Researcher: The target is a DUF2846 domain-containing protein from Dysgonomonas: MKKLLIIGLLVNICTTLSAQDTLSVEENINMLQYPSEGRCMVYITRRSSAAMLISFKIFDGDIFLGKLKANKYFAYECDPGEHVFIARSENTDYVDATLEANKIYVIDAQVKMGIVKAKVKMVPLDKKHKKYEKEKKKFFEFIEKKKGELLVTDDEEETEDEPEDETPNKLVKKFYDKKEKGDKLTMMTSDMYIDV

The starting binder is a nanobody: QVQLQESGGGLVQPGGSLRLSCAASGSDFSSYDMGWYRQAPGKQRELVAAISSGGITEYADSVKGRFTISRDNAKNTVYLQMNSLKPEDTAVYYCTAENQREERDYWGQGTQVTVSS

The predicted pose of the binder on its target:
């Protein structure tokens, strides 16, 4: 014969947890930078404090986006379709991305142990991953004012940083060589946009 | 568009001190994050100390408590005060400058520091 006594305890615990979990939804919506109509937004974060003195150089294809140090992030607006996101440190890491218009995607640039500096691993936020809700919560906690620092990407005239060579940069060429060989690559598929 | 020139290297006995200077030329020095790297023969280059444009400092564990980085924005100069020097501090020391929006990192020519008895 089953005991009803356990049901009462579970209801109390569930109610308390449910109330706490729902507080952040409207706050999450208000924290996000949304893309212009027909565009995409890609958050690239560095949530780890490890290797604080090492910058990761971040690219979309051959477009330099900026440098990420610990506790920084970009909110990068771009066109939908195919993108290659690249992070450089002691190593180079790639994300083969397909982006859907009007969606927001999240990539965390994680620090891995290197020989004399840090290595980088780019990890897209994935709704199908078993830890999705935990990682989404960490993302929102990070972009909340007192934890992560937003880097501004659009307001400067950086004349001397433009490549003068019209050939593809070495990193993009190496990415396509890996893809043609069938090497295993980190994927960010169009359905991997963040839900709030 | 930053040019960097180090000075102050030399030969010193263990336990001694040196002060490295790095003079920067070019506009907008105060907006750059500055650093010191070192490279010993046969080893990879490693970060020693950094100072942000806002004055926040960071140190490698191997030099923490012995080295002090500082900057003087009026003189476009960054310093590395090196105390309690050890033979393992022997290296070429490079001054660096970087900016979040520039892909290029700027490097000086380097200055030799030799710690030997």
């Amino acid at each position: 014969m089953k005991k009803l006594l356990i049901i009462g305890l579970l209801v109390n615990i569930c109610t308390t947890l449910s109330a706490q979990d729902t507080l952040s939804v409207e706050e999450n919506i208000n924290m996000l930078q949304y893309p212009s109509e027909g565009r995409c937004m890609v958050y690239i974060t560095r949530r780890s404090s490890a290797a604080m003195l090492i910058s990761f150089k971040i690219f979309d294809g051959d477009i330099f986006l900026g440098k990420l140090k610990a506790n920084k992030y970009f909110a990068y607006e771009c066109d939908p379709g195919e993108h290659v996101f690249i992070a450089r440190s002691e190593n180079t890491d790639y994300v083969d991305a397909t982006l859907e218009a009007n969606k927001i995607y999240v990539i965390d640039a994680q620090v891995k142990m290197g020989i004399v500096k840090a290595k980088v691993k780019m990890v897209p936020l994935d709704k199908k991953h078993k830890k999705y809700e935990k990682e989404k919560k960490k993302f929102f906690e990070f972009i909340e004012k007192k934890k992560g620092e937003l880097l501004v990407t659009d307001d400067e005239e950086e004349t001397e940083d433009e490549p003068e060579d019209e050939t593809p940069n070495k990193l993009v060429k190496k990415f396509y060589d890996k893809k043609e060989k069938g090497d295993k690559l980190t994927m960010m598929t169009s359905d991997m946009y963040i839900d709030v | 568009q930053v040019q960097l020139q180090e000075s102050g290297g030399g030969l010193v006995q263990p336990g001694g001190s040196l002060r490295l200077s790095c003079a920067a030329s070019g506009s907008d020095f105060s907006s750059y994050d500055m650093g010191w790297y070192r490279q010993a023969p046969g080893k990879q280059r490693e970060l020693v100390a950094a100072i942000s444009s806002g004055g926040i400092t960071e140190y490698a564990d191997s030099v923490k408590g012995r080295f002090t980085i500082s900057r003087d924005n009026a003189k476009n100069t960054v310093y590395l005060q090196m105390n309690s020097l050890k033979p393992e501090d022997t290296a070429v020391y490079y001054c660096t400058a970087e900016n979040q929006r520039e892909e290029r990192d700027y490097w000086g020519q380097g200055t030799q520091v030799t710690v030997s008895s």

What does the site look like?

Modeller: The target offers a loop carrying Met52, Leu53 and Ile54, strands bearing Lys57, Phe59, Phe64 and Lys67, nearby Lys69, and an acidic stretch around Glu162. The binder's CDR2 meets that loop, while CDR3 lies against the strands. Numbering is sequential along each chain, not by an antibody scheme. All structures and outcomes here are computed, not measured. Each variant is compared with the reference, the best design so far.

Researcher: Take Ala50Gly in CDR2 with Arg101Gly and Asp105Glu in CDR3. Ala50 grazes target Leu53, Arg101 brushes target Phe64, Val152 and Asp154, and Asp105 forms salt bridges with target Lys57 and Lys67. Does this variant bind better or worse?

Modeller: Far worse, by prediction. No reliable binding arrangement emerges. The glycines may loosen the loops, but no single mutation can be blamed.

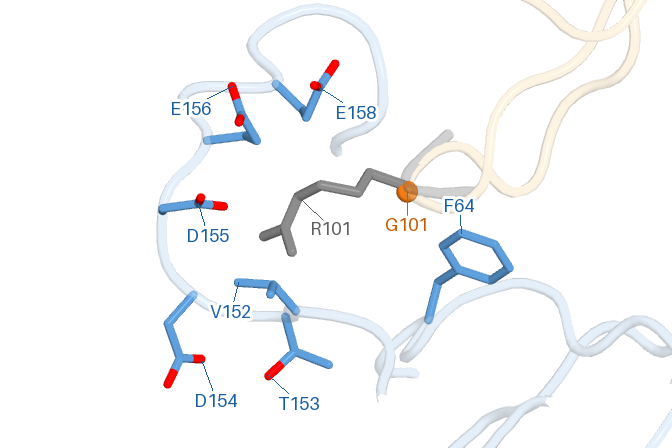
Arg101Gly overlaid on the reference pose near target Phe64, Val152 and Asp154, with the old side chain gray, the new orange and target residues blue. Throughout, dashed lines are the polar contacts of just the one model drawn; the text goes by what most predictions agree on, which may be fewer bonds.

Researcher: What would you anticipate from Ala50Leu alone, replacing that light touch on target Leu53?

Modeller: A large predicted improvement, so this becomes the reference. Leu50 packs against target Leu53 and Ile54, probably filling hydrophobic space that alanine cannot reach. Binder Leu47 gains a backbone hydrogen bond with target Val116, and binder Glu58 adds contacts with target Ala51 and Met52, although some framework packing is lost.

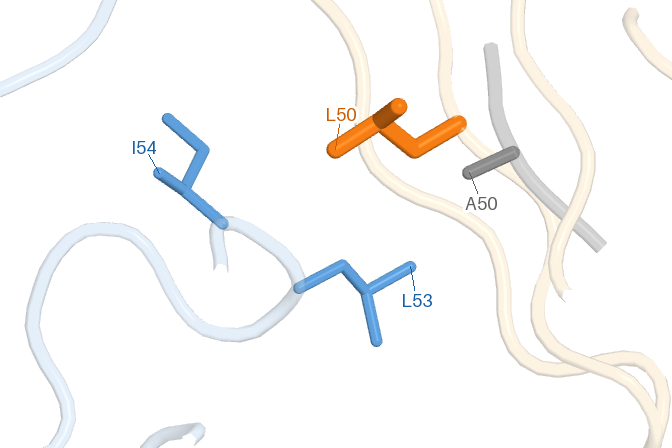
Ala50Leu beside target Leu53 and Ile54.

Researcher: In CDR3, Gln100 shares a backbone hydrogen bond with target Lys67 and packs against it and Leu151. Does the binder attach better after Gln100Glu?

Modeller: No, it is predicted to attach much less well. Glu100 finds a salt bridge with target Lys72 but gives up the glutamine's contacts. The new charge may draw the loop away from its fit along the strand.

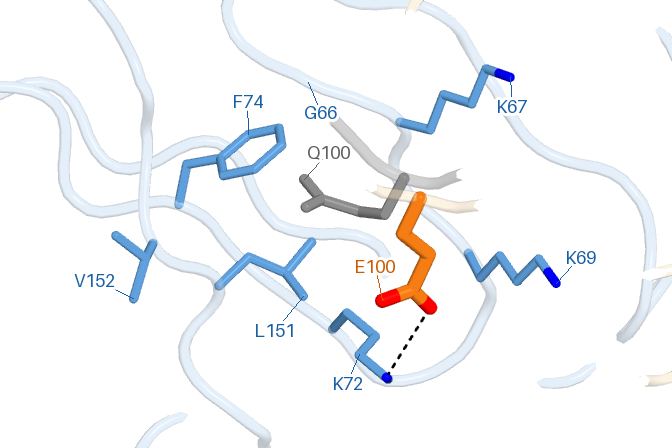
Gln100Glu with target Lys67, Lys72 and Leu151.

Researcher: Next come Ser52Ala and Glu58Asp in CDR2, with Arg101Gln. Ser52 skims target Leu53. Glu58 lies against target Ala51, Met52 and Leu53, hydrogen bonding to that loop's backbone, and Arg101 now pairs with target Asp154. Harmful or helpful?

Modeller: Harmful, in the prediction. Ala52 still only skims Leu53, Asp58 keeps just the Leu53 packing, and Gln101 loses the salt bridge. Shorter reach at 58 could contribute, though the effects are not separated.

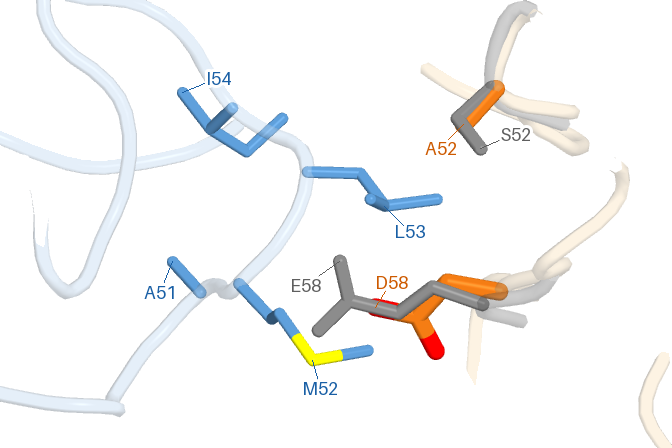
Glu58Asp and Ser52Ala beside target Ala51, Met52, Leu53 and Ile54.

Researcher: Does binding survive Ile51Val, Ser52Gly and Asp105Glu intact? The CDR2 pair hardly touch target Leu53, while Asp105 bridges target Lys57 and Lys67.

Modeller: No, predicted binding weakens sharply. Glu105 keeps those bridges, and Val51 and Gly52 remain marginal. Elsewhere, binder Glu98 loses its hydrogen bond to target Ser55, and Arg101 its salt bridge. The contacts at the mutated positions don't explain the drop.

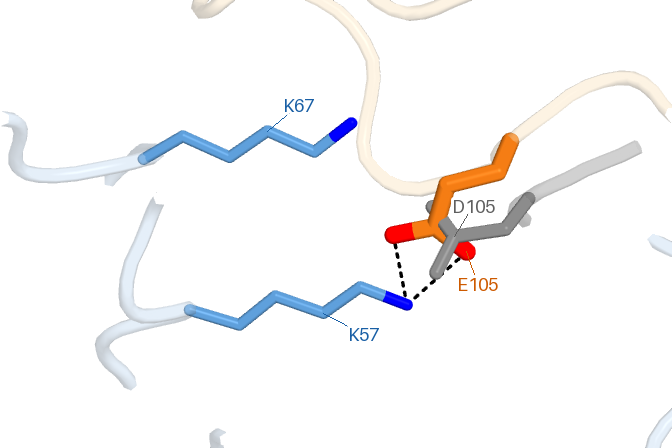
Asp105Glu with target Lys57 and Lys67.

Researcher: Tyr106 in CDR3 has no lasting contact with the target. Would a Tyr106His variant bind better or worse?

Modeller: Worse; computed binding drops. His106 only grazes target Glu160, while binder Arg101 and Arg104 lose their salt bridges to target Asp154 and Asp161. Perhaps the native ring helps position CDR3 indirectly.

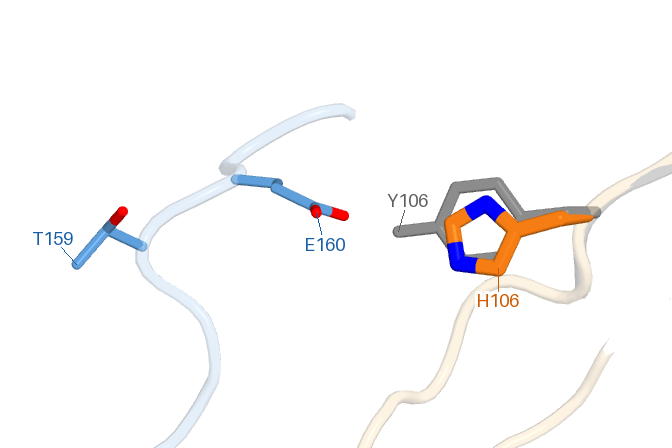
Tyr106His near target Thr159 and Glu160.

Researcher: What do you expect from Leu50Lys, Glu103Ile and Tyr106Phe? Leu50 rests on target Leu53 and Ile54, and Tyr106 stays clear. In CDR3, Glu103 bonds through its backbone to target Lys57 and lies on Phe59 and Phe64, close to the like charge of target Glu162.

Modeller: A steep predicted decline. Ile103 keeps the bond and the packing, adding target Pro168, and Phe106 remains out of contact. Lys50 hydrogen bonds to the Leu53 backbone but loses leucine's packing, and binder Leu47 loses its hold on target Ile54 and Val116. A charge on that hydrophobic patch is a plausible, unisolated cause.

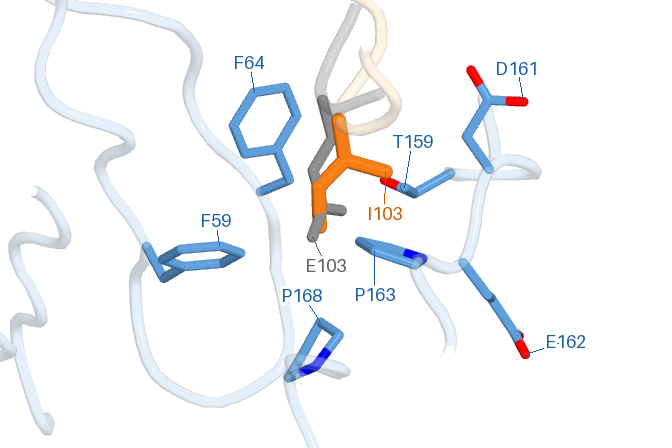
Glu103Ile among target Phe59, Phe64, Glu162 and Pro168.

Researcher: Now Leu50Ala, Glu103Ile and Arg104Lys. Leu50 and Glu103 have those same contacts, and Arg104 in CDR3 pairs with target Asp161. Does it attach better?

Modeller: No, less well, as modelled. Ala50 reaches Leu53 but not Ile54, Ile103 stays on the phenylalanines, and Lys104 loses the salt bridge despite keeping its charge. Undoing the beneficial leucine probably accounts for some of the loss.

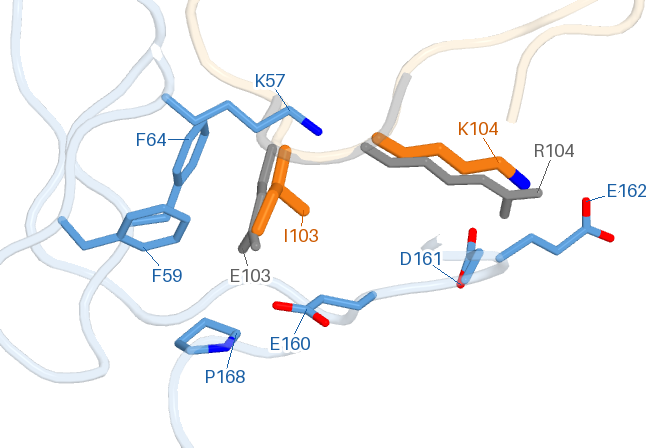
Glu103Ile and Arg104Lys near target Phe59, Phe64, Asp161 and Glu162.

Researcher: Is combining Asp33Tyr, Asn99Tyr and Arg104Tyr harmful or helpful? Asp33 in CDR1 pairs with target Lys69, Asn99 in CDR3 makes a backbone hydrogen bond to target Lys67, and Arg104 pairs with target Asp161.

Modeller: Very harmful, by prediction, with no trustworthy complex to inspect. Bulky neutral rings cannot replace the salt bridges and might crowd the interface, but their individual costs are unknown.

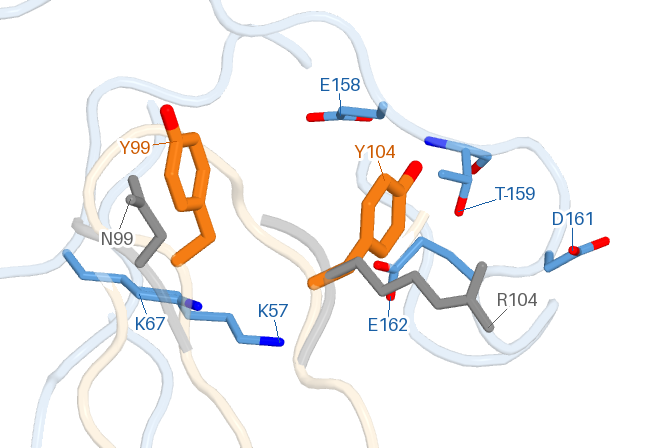
Arg104Tyr and Asn99Tyr overlaid on the reference pose near target Lys57, Lys67 and Asp161.

Researcher: Does binding survive Glu58His? Glu58 runs along target Ala51 to Leu53, hydrogen bonding to the backbone of Met52 and Leu53.

Modeller: No, it is expected to weaken greatly. His58 retains only the packing on Leu53. It seems to surrender the hydrogen bonds without covering more of the loop in return.

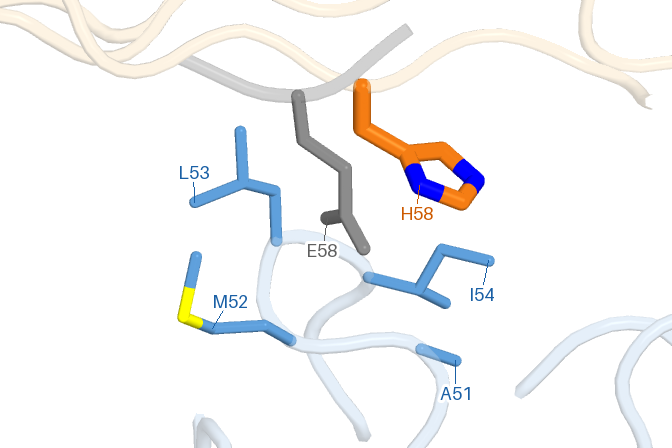
Glu58His beside target Ala51, Met52, Leu53 and Ile54.

Researcher: Glu98 in CDR3 hydrogen bonds to target Ser55 and forms salt bridges with target Lys67 and Lys69. Is Glu98Lys better or worse?

Modeller: Far worse in the prediction, which finds no dependable pose. Reversing the charge beside these lysines most likely turns attraction into repulsion.

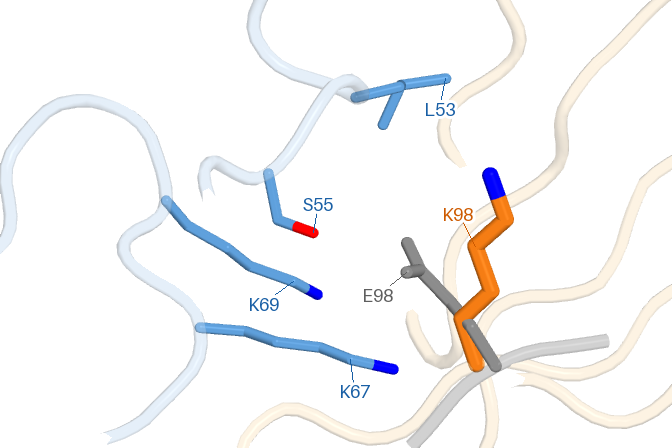
Glu98Lys with target Ser55, Lys67 and Lys69.

Researcher: What would you anticipate for Asp33Leu, Leu50Lys and Arg104Asn? The old residues contact target Lys69, the Leu53 and Ile54 patch, and Asp161, respectively.

Modeller: A large computed decline, and the binder's placement is too uncertain to give contacts. The variant removes charged partners while putting charge on a hydrophobic patch, and any of these could matter.

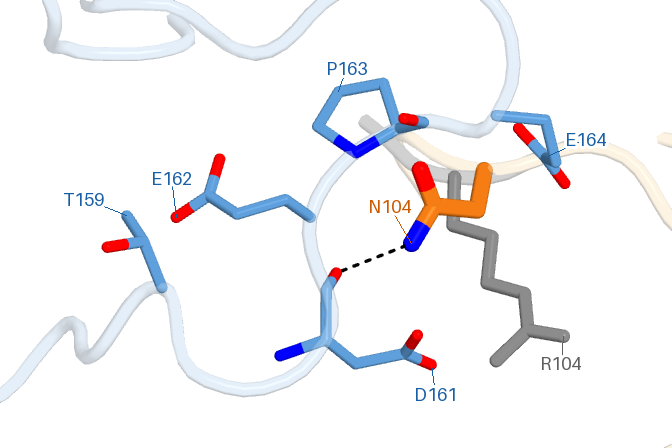
Arg104Asn near target Asp161 and Glu162.

Researcher: Does the binder attach better with Glu58Val, replacing the glutamate that packs on and hydrogen bonds to target Met52 and Leu53?

Modeller: No, the modelled attachment is weaker. Val58 packs only on Leu53. Binder Ser52 moves onto that residue too, but binder Leu47 and Leu50 lose target Ile54. Valine is probably too short to span the loop, despite being hydrophobic.

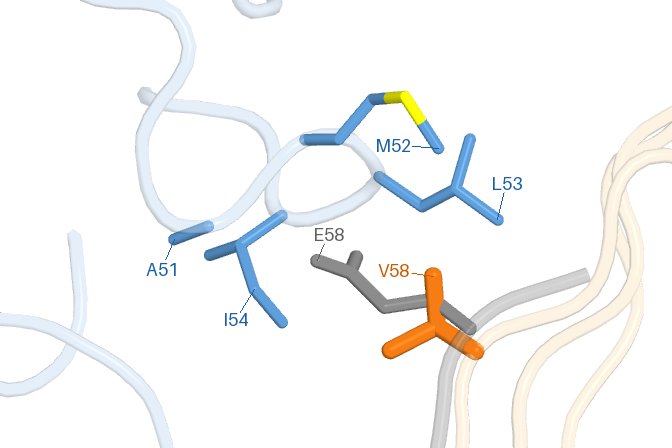
Glu58Val beside target Ala51, Met52, Leu53 and Ile54.

Researcher: Is Arg104Thr alone harmful or helpful? The arginine forms a salt bridge with target Asp161.

Modeller: It is predicted to be harmful. Thr104 merely brushes target Lys67, and binder Leu47 and Glu58 lose some packing. Arginine's length and charge together appear suited to reaching the acidic stretch.

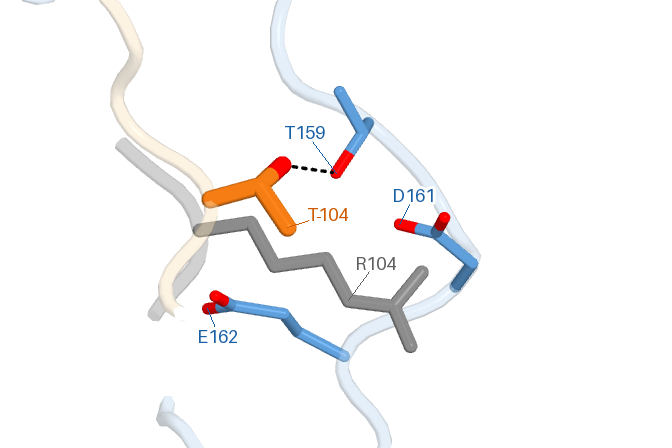
Arg104Thr near target Thr159, Asp161 and Glu162.

Researcher: Does binding survive Ser52Asp, Glu58Tyr and Glu103Tyr? Ser52 skims target Leu53, Glu58 holds the target's Ala51 to Leu53 segment, and Glu103 lies on target Phe59 and Phe64 near Glu162, its backbone bonded to Lys57.

Modeller: Yes, and predicted binding improves, making this the reference. Asp52 packs on Leu53. Tyr58 gives up the hydrogen bonds but covers Ala51, Leu53 and Ile54. Tyr103 keeps the backbone bond and the phenylalanines, adds packing on target Lys57, Thr159 and Pro168, and hydrogen bonds to the backbone of target Glu166. Broader packing and relief of repulsion from Glu162 may outweigh the loss of the binder's bridges to Asp154 and Asp161, though no mutation earns the credit alone.

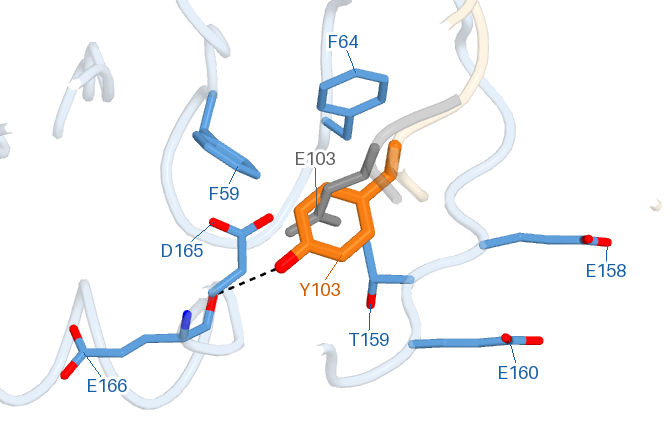
Glu103Tyr among target Phe59, Phe64, Thr159 and Glu166.

Researcher: Which design is best overall?

Modeller: That one, carrying Ala50Leu, Ser52Asp, Glu58Tyr and Glu103Tyr. It has a confidently modelled interface and is predicted to bind far better than the start. Its sequence is: QVQLQESGGGLVQPGGSLRLSCAASGSDFSSYDMGWYRQAPGKQRELVALIDSGGITYYADSVKGRFTISRDNAKNTVYLQMNSLKPEDTAVYYCTAENQREYRDYWGQGTQVTVSS

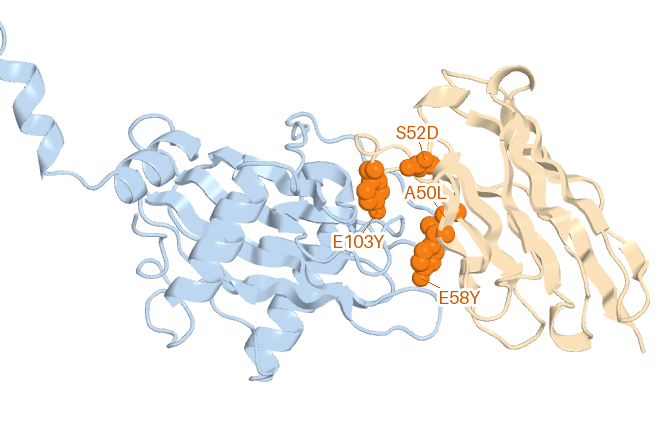
The final complex, with the target pale blue, the binder pale orange and side chains that differ from the start as orange spheres.

Researcher: So what does this target want from a binder?

Modeller: The predictions favor hydrophobic cover for target Leu53 and Ile54, most clearly from leucine at binder position 50, supported by framework Leu47. Tyrosines at 58 and 103, with aspartate at 52, do well as a set, spreading over that loop and the target's Phe59 and Phe64.

They also favor acids facing the target's lysines: binder Glu98 at Lys67, with less direct evidence for Asp33 at Lys69 and Asp105 at Lys57 and Lys67. Keep binder Gln100 along the strand, Tyr106 despite its lack of contact, and Arg104 toward the acidic stretch, where it finally pairs with target Glu162.

They argue against a positive charge at binder position 98, glutamate at 100, and histidine or valine at 58. Lysine at 50 and new glycines in the loops also look unfavorable, though they appear only alongside other mutations.